# Editing a minibinder against a Vibrio DUF6795 protein

The target is a DUF6795 domain-containing protein from Vibrio.

Target sequence: MNKEDFYEYTPHISGKIFNHKNPIANQEIVFGINSEKVNKEIICKTDNNGSFSFNSIFVERDKETEVIFSEKRVSLYIITEYEGKRAILWNSTLSGFEVTDFERNNLGSLRCDLDSPITSFSFRNENANSAPIYVYSQCSLFGYFESEAIGE

Starting binder: QKRRRRARRKFVEFLRKIPNRREFPLRFQIQSRVDRIRWYLEQQGSDDSEAMKLAEEVEENLGKASPEEVRKMLQRLLKAFRKEQKEKQ

The two are predicted to dock like this:
């Protein structure tokens, strides 16, 4: 993996947004991170193809803090305000210090139709005795074992 | 099932309209905790426990109560859940 002094907090994020199959260019996308060590928003704009991206975030490890705080929670949200309506591209609360395969695969290739309903996706936890990881999104995700469309 | 879907739909509609998006991580973190606690309780067959009832209360109020009210409800839920987990050991 990476250097022992750092861990990957978020993977590289990349995606496209569209409405009625038309790419949405020059649209502000907000990526928010909320955790014990990092609390910020990063903003970008989509290009002519409706594409956006955000760099990975790495955080310096503090072994004393990690031992004292046995679980770290990282909340991520990716949203945009389009035509007076907030679209939810990704909304999750994740634990641990490692980016999982489903995170890397989905966040690296988001495809989001802003007319899609918000759906709750259930991803299996690596630990079979732990609850699923739930992601709320208007994007087309894959690798989940269960989904339920919630809102419009 | 229908009651829960309605509560979650209202929560999502609230998230779409919330003016201060800094409230977004708080509200969603609480929903995530409710989702997980409900899963554990369902796996244990504890569908009628005090913790489950409190989880339903949090979920129904997550899209309308103040941040402070929701945090208080969450604390009651967590206390009940921890107590029930110890009793099952």
């Amino acid at each position: 993996m990476n250097k022992e002094d750092f861990y990957e907090y978020t993977p590289h994020i990349s995606g496209k947004i569209f409405n009625h199959k038309n790419p949405i260019a020059n649209q502000e996308i907000v990526f928010g991170i909320n955790s014990e060590k990092v609390n910020k928003e990063i903003i970008c704009k989509t290009d002519n193809n409706g594409s956006f991206s955000f760099n990975s975030i790495f955080v310096e490890r503090d072994k004393e803090t990690e031992v004292i705080f046995s679980e770290k929670r990282v909340s991520l949200y990716i949203i945009t305000e389009y035509e007076g309506k907030r679209a939810i591209l990704w909304n999750s609360t994740l634990s641990g210090f490692e980016v999982t395969d489903f995170e890397r695969n989905n966040l690296g290739s988001l495809r989001c139709d802003l007319d899609s309903p918000i759906t709750s996706f259930s991803f299996r936890n690596e630990n079979a005795n732990s609850a699923p990881i739930y992601v709320y999104s208007q994007c087309s995700l894959f690798g989940y074992f269960e989904s339920e469309a919630i809102g419009e | 099932q229908k009651r829960r879907r309605r509560a979650r739909r209202k929560f999502v509609e609230f998230l779409r309209k919330i003016p201060n998006r800094r409230e977004f991580p708080l509200r969603f973190q609480i929903q995530s905790r409710v989702d997980r606690i409900r899963w554990y309780l369902e796996q244990q067959g504890s569908d009628d426990s005090e913790a489950m009832k409190l989880a339903e209360e949090v979920e129904e109020n997550l899209g309308k109560a103040s941040p402070e009210e929701v945090r208080k409800m969450l604390q009651r839920l967590l206390k009940a859940f921890r107590k029930e987990q110890k009793e099952k050991q």

All structures and effects on binding described here are computed, and none is measured.

## The binder's first helix

What happens if the binder's Arg9 goes to Asn and Arg16 to Thr? This mutant is predicted to impair binding severely. In the parent sequence, the best design so far, Arg9 only grazes the target's Ile150, while Arg16 rests on its Lys85 and Ile118 and hydrogen-bonds to its Arg86 backbone. The mutant cannot be placed reliably on the target, so there are no new contacts to explain the loss.

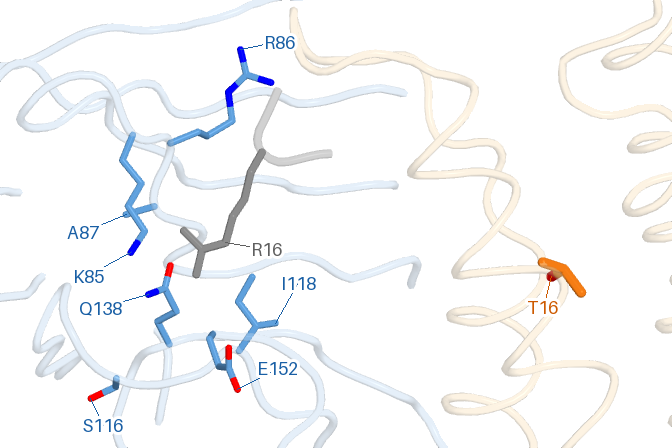
Arg16 to Thr, laid onto the parent's pose near target Lys85, Arg86 and Ile118, with the old side chain gray, the new one orange and target residues blue. Here and below, any dashes link polar atoms that lie close in one sampled model; only those that persist from model to model count as bonds in the text.

## The middle of the second helix

How does the binder respond to Gln31 to Leu, midway along its second helix? The edit is predicted to improve binding. Gln31 hardly reaches the target's Tyr136, whereas leucine settles against it, and a nonpolar side chain probably suits that aromatic ring better. Nearby, binder Phe24 and Phe28 pick up target Ala87 and Ile118, although some contacts elsewhere lapse. Leu31 joins the parent sequence.

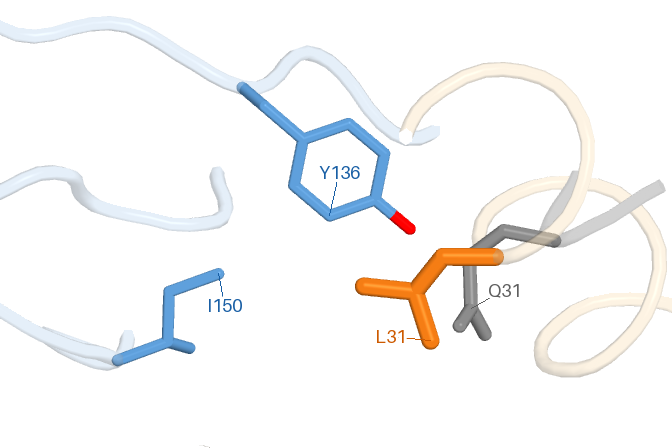
Gln31 to Leu, with target Tyr136 and Ile150.

And Pro25 to Arg, earlier in the same helix? Binding is predicted to be impaired. Proline lies on the target's Tyr77, with a backbone hydrogen bond to its Asn91. Arginine keeps Tyr77 and reaches target Asn34, but that bond disappears, as do the contacts just gained by binder Phe24 and Phe28. The helix may sit less snugly, and the edit is set aside.

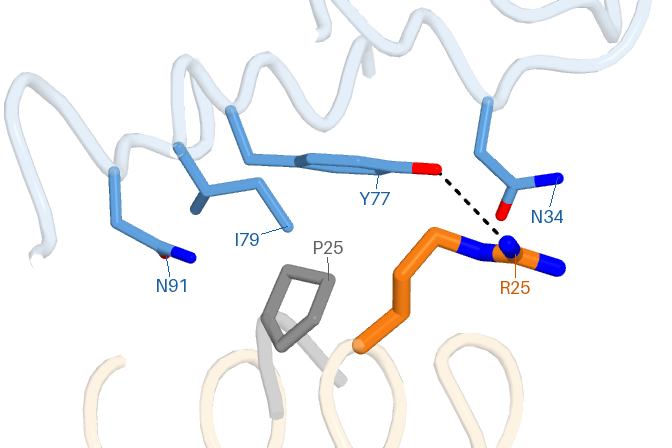
Pro25 to Arg, with target Asn34, Tyr77 and Asn91.

What about two acids, from Ile18 to Glu in the loop between the helices and Gln29 to Glu in the second helix? Predicted binding is essentially unchanged. Position 18 holds the target's Arg86 through a backbone hydrogen bond, which glutamate can make as well as isoleucine. Position 29 trades a contact with target Ser75 for one with Thr93. The parent sequence stays.

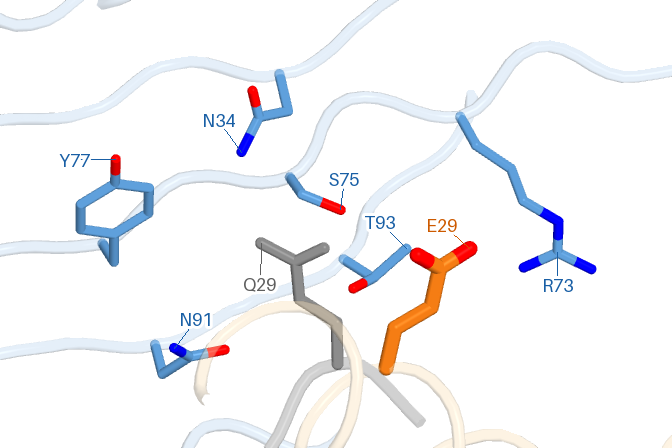
Gln29 to Glu, with target Asn34, Arg73, Ser75 and Thr93.

Suppose Pro25 to Arg is paired with Ser32 to His, two turns further along? Together they are predicted to improve binding. Arg25 lies on the target's Tyr77. Ser32 touches only target Tyr136, but histidine hydrogen-bonds to Asn91 and fits against Ser92, Thr93, Tyr134 and Tyr136. Since Arg25 alone is unfavorable, the gain appears to come from His32, whose polar ring suits this mix of polar and aromatic neighbors. Both edits enter the parent sequence.

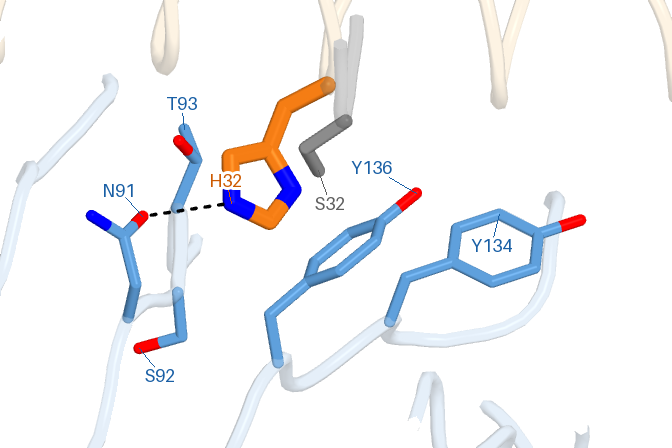
Ser32 to His, with target Asn91, Ser92, Thr93, Tyr134 and Tyr136.

What follows from Arg25 to His with Phe28 to Tyr, a turn apart? The pair is predicted to impair binding. His25 stays on the target's Tyr77 and adds a hydrogen bond to its Asn34, while Tyr28 touches the same target residues as phenylalanine: Ile88, Asn91 and Tyr136. These contacts do not explain the decline. The added hydroxyl may be awkward to bury, but neither edit is tested alone, and neither is kept.

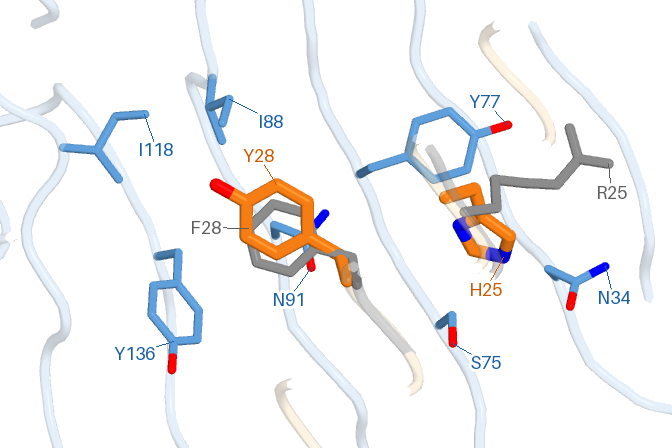
Phe28 to Tyr and Arg25 to His, with target Asn34, Tyr77, Ile88, Asn91 and Tyr136.

## The flanks of the interface

Back in the first helix, what do Arg9 to Lys and Arg16 to Gln do? They leave predicted binding about level. Lys9 skims the target's Gly151 and Glu152, as marginal as arginine is beside Ile150. Gln16 gives up a hydrogen bond to target Gln138 but keeps Ile118 and the backbone bond to Arg86. It also removes a positive charge beside target Lys85, which may offset the loss. The parent sequence is retained.

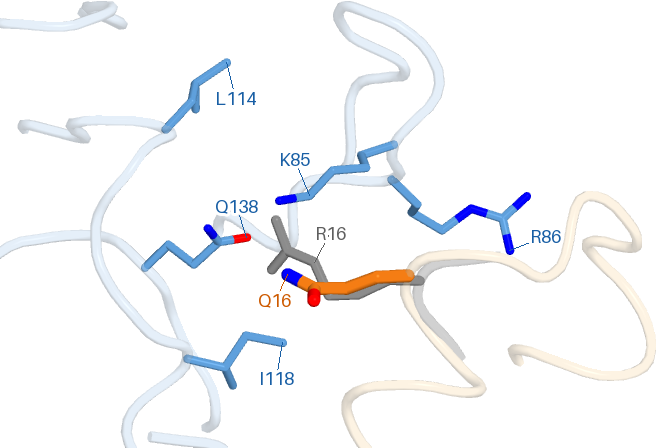
Arg16 to Gln, with target Lys85, Arg86, Ile118 and Gln138.

What does Arg16 to Gln do by itself? Again, no real change in binding is predicted. Here glutamine touches only the target's Lys85, without arginine's links to Arg86, Ile118 and Gln138. Those links seem dispensable in this parent sequence, though nothing is gained and Arg16 stays.

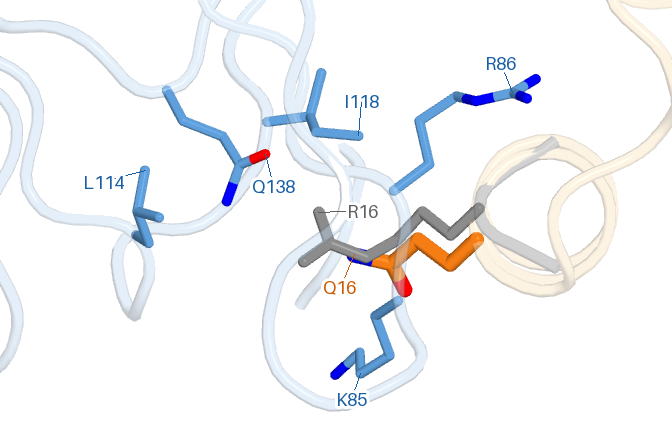
The single edit Arg16 to Gln, with target Lys85, Arg86, Ile118 and Gln138.

How about Ile18 to Val in the loop, with Arg36 to His late in the second helix? The predicted effect is negligible. Val18 preserves the backbone bond to the target's Arg86, as Glu18 does. His36 stays on target Ala131 and exchanges the like-charged Arg73 for Tyr134. Binder Arg33 now lies near Arg73, however, so the repulsion may simply have moved. Neither edit is adopted.

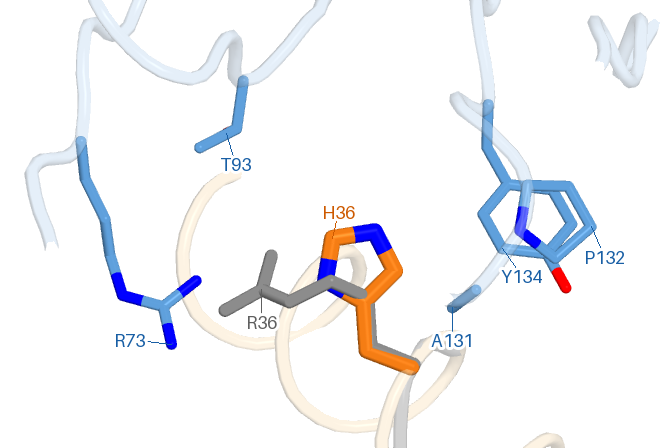
Arg36 to His, with target Arg73, Ala131 and Tyr134.

What if Val12 goes to Thr in the first helix and Asp35 to Tyr in the second? This is predicted to impair binding sharply. Thr12 keeps valine's contacts with target Ile118 and Ile150 and bonds to the Ile150 backbone, but it leaves Gly151 and brings a hydroxyl to a greasy patch. Tyr35 leans on target Tyr134 and Tyr136 without aspartate's hydrogen bond to Tyr136, and binder Arg8 loses its own bond to that residue. Either edit could be responsible, and both are dropped.

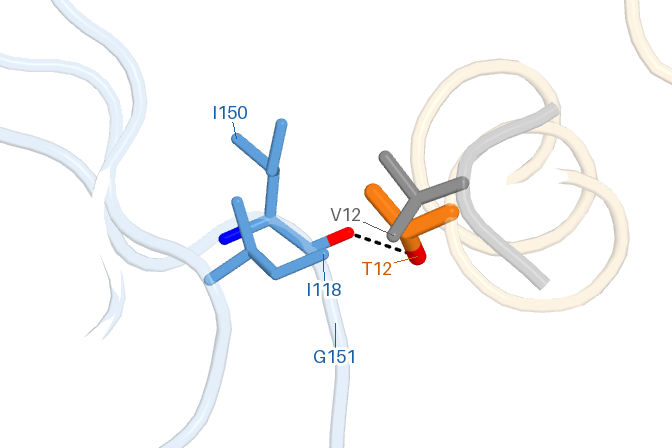
Val12 to Thr, with target Ile118, Ile150 and Gly151.

Consider Arg16 to Ser together with Tyr40 to Ile, far along the second helix: where does that lead? Predicted binding holds steady. Ser16 merely brushes the target's Gly84, in place of arginine's many contacts. Ile40 makes no lasting contact, whereas tyrosine lies on target Ser130 and Ala131 and bonds to the Ala131 backbone. These outlying contacts apparently matter little here, and the parent sequence stands.

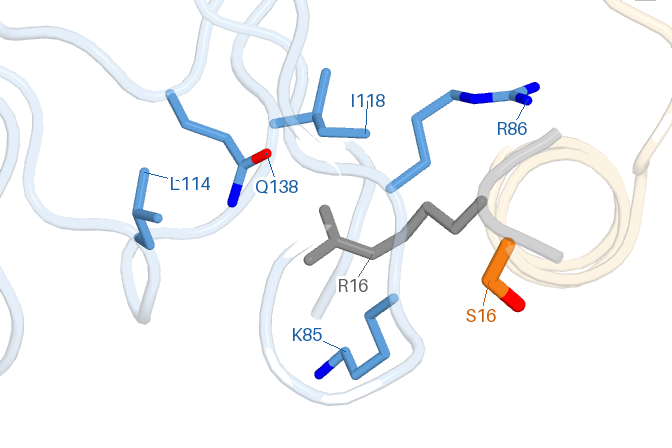
Arg16 to Ser, with target Lys85, Arg86, Ile118 and Gln138.

What comes of Arg9 to Tyr in the first helix and Leu31 to Val in the second? The mutant is predicted to bind much like its parent. Tyr9 lies against the target's Gly151 and Glu152, making more contact than arginine to no evident benefit. Val31 still reaches target Tyr136, so a smaller nonpolar side chain seems able to serve. Neither edit is carried forward.

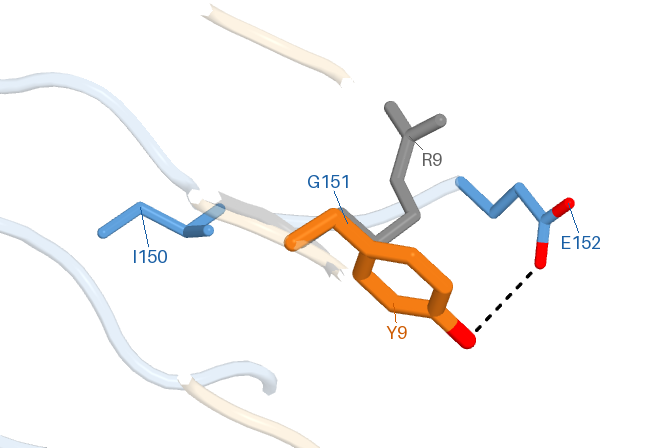
Arg9 to Tyr, with target Ile150, Gly151 and Glu152.

## The second helix and the loop before it

Now Leu31 to Val is combined with Phe28 to Asp, so how does this mutant fare? It is predicted to impair binding greatly. Phenylalanine spans the target's Ile88, Asn91 and Tyr136, while aspartate offers only a hydrogen bond to Asn91. Val31 loses hold of Tyr136, and binder Phe24 comes off Ile88. As valine is tolerated in the previous mutant, the likelier cause is a small charged group replacing a large nonpolar ring. The parent sequence is kept.

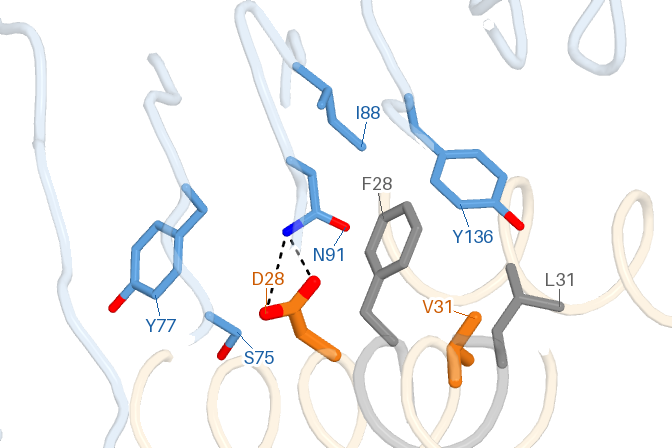
Phe28 to Asp and Leu31 to Val, with target Ile88, Asn91 and Tyr136.

What is the effect of Gln29 to Leu and Asp35 to Phe, both in the second helix? They are predicted to impair binding. Leu29 cannot make glutamine's hydrogen bonds to target Asn34 and Ser75, and only skims Ser75 and Thr93. Phe35, like Tyr35, touches target Tyr134 and Tyr136 but forfeits the hydrogen bond to Tyr136. Both rings at position 35 thus accompany a decline, which suggests a preference for aspartate, although each has a partner edit. This pair is discarded.

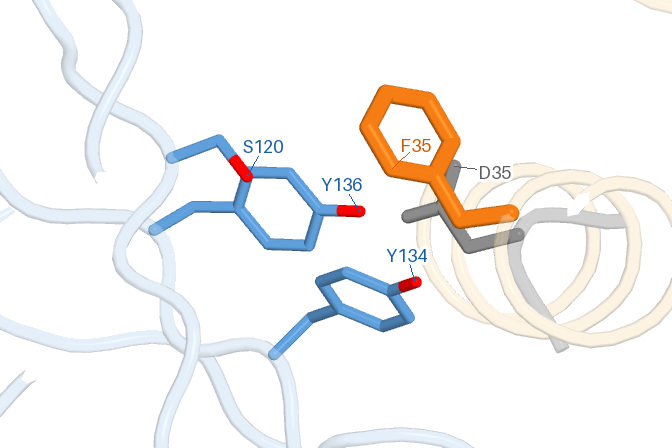
Asp35 to Phe, with target Ser120, Tyr134 and Tyr136.

And where the loop meets the second helix, what of Asn20 to Phe with Arg21 to Phe? Impaired binding is the prediction. Position 20 has no stable contact with either side chain. Arg21 lies across the target's Val30, Glu41, Tyr77 and Ile79 and forms a salt bridge with Glu41. Phe21 keeps much of the packing but loses Tyr77 and the charge pair, plausibly costing more than it saves by ending repulsion from target Arg86. The parent sequence remains.

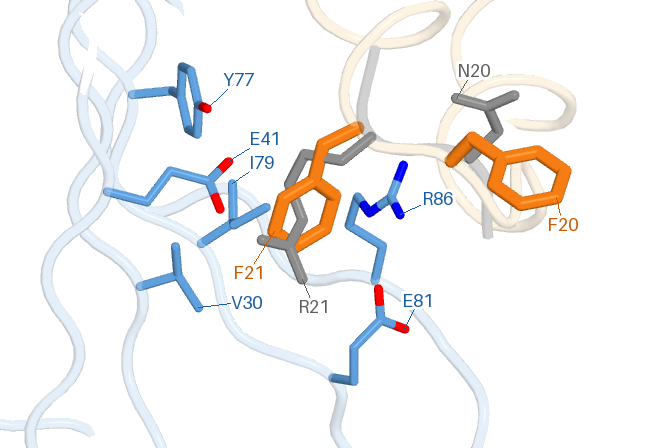
Arg21 to Phe and Asn20 to Phe, with target Val30, Glu41, Tyr77 and Ile79.

## Arginines facing the target

What happens with Arg16 to Gln in the first helix and Arg36 to Glu in the second? Predicted binding barely moves. Gln16 keeps the target's Ile118 and the backbone bond to its Arg86. Glu36 stays on target Ala131 and turns a repulsion from Arg73 into a salt bridge. That looks attractive, but binder Arg33 again approaches Arg73, and an exposed charge pair may be worth little. The edits are not retained.

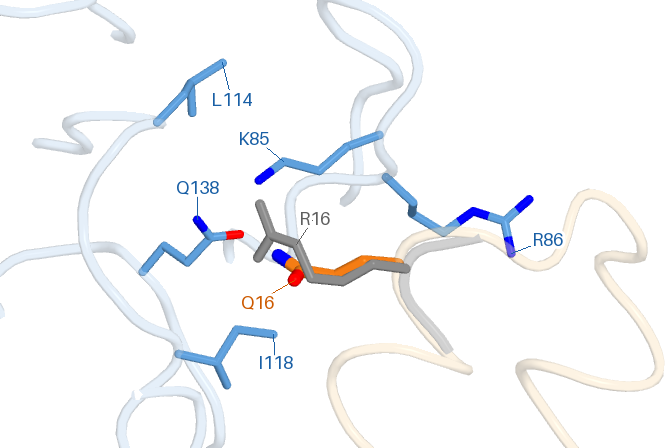
Arg16 to Gln, with target Lys85, Arg86, Ile118 and Gln138.

How do Arg8 to Leu and Leu15 to Met, both in the first helix, turn out? This mutant is predicted to improve binding. Leu8 gives up arginine's hydrogen bond to target Tyr136 and salt bridge to Glu148 but stays on Ile150, a natural partner for leucine. Binder Arg4 takes over the bridge to Glu148. Met15 makes a backbone hydrogen bond to target Arg86, which Leu15 scarcely touches. The credit cannot be divided, and both edits pass into the parent sequence.

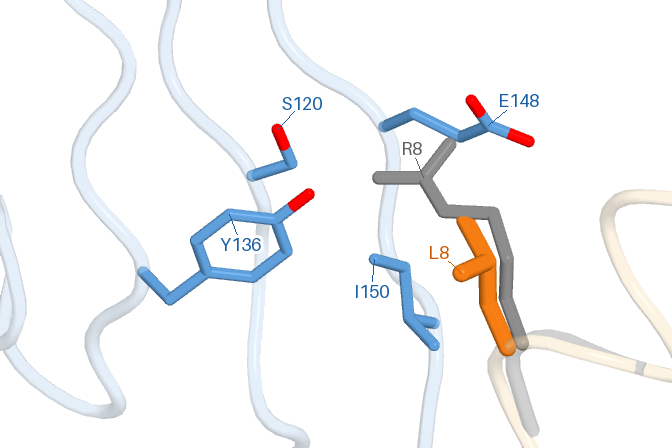
Arg8 to Leu, with target Tyr136, Glu148 and Ile150.

What about Arg16 to Leu, next to the new methionine? It is predicted to impair binding heavily. Leucine nestles against the target's Ile88 and Ile118 but loses the contact with Lys85 and all of arginine's hydrogen bonds to Arg86 and Gln138. Glutamine and serine can shed those bonds harmlessly in the earlier parent, so their loss is an incomplete explanation. Perhaps leucine pulls the helix out of place, or the new parent relies more on Arg16. The edit is not kept.

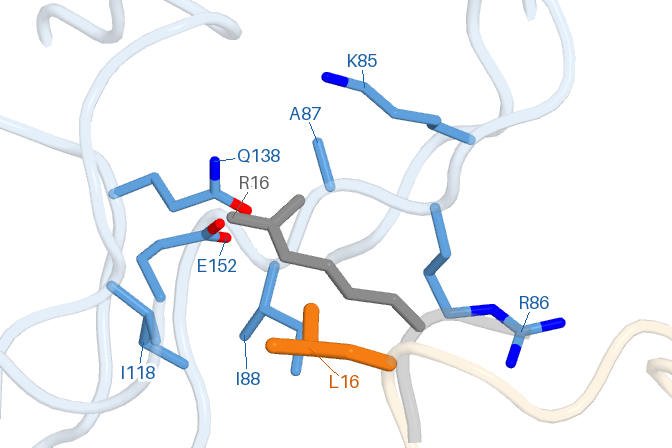
Arg16 to Leu, with target Lys85, Arg86, Ile88, Ile118 and Gln138.

## What this target wants from a binder

The best design carries Arg8 to Leu, Leu15 to Met, Pro25 to Arg, Gln31 to Leu and Ser32 to His. It is predicted to bind far better than the starting binder, with a confidently modelled interface.

Final binder: QKRRRRALRKFVEFMRKIPNRREFRLRFQILHRVDRIRWYLEQQGSDDSEAMKLAEEVEENLGKASPEEVRKMLQRLLKAFRKEQKEKQ

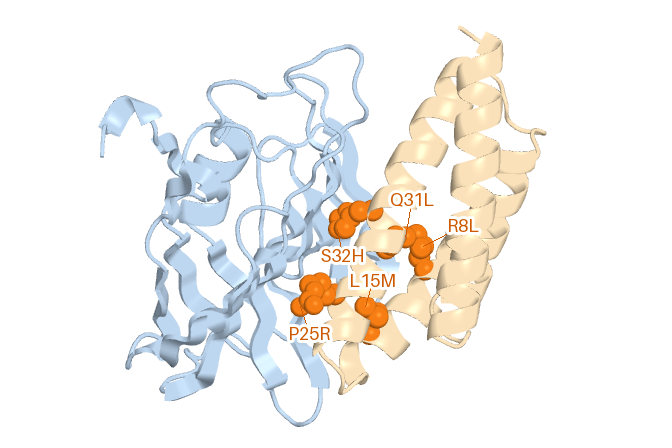
The final complex, with the target pale blue, the binder pale orange and the side chains that differ from the start as orange spheres.

The predictions favor a second helix that covers the target's Tyr77, Ile88, Asn91 and Tyr136. On the binder, that means Phe28 beside the untested Phe24, a nonpolar residue at 31 and a histidine at 32 that both packs and hydrogen-bonds. On evidence from paired edits, they also favor Arg21 against target Glu41, Asp35 against Tyr136 and a polar residue at 29. In the first helix, the preferred set is Leu8 and Val12 on the target's Ile150, with Met15 and Arg16 along its Arg86 backbone.

Binder positions 9, 18, 36 and 40 accept some changes without predicted gain, and position 16 accepts glutamine or serine in an earlier parent. The clearest edits to avoid are leucine at 16 and arginine at 25 without His32. The predictions also caution against aspartate or tyrosine at 28, rings at 21 or 35, and threonine at 12 or 16, though each of these appears only alongside another edit.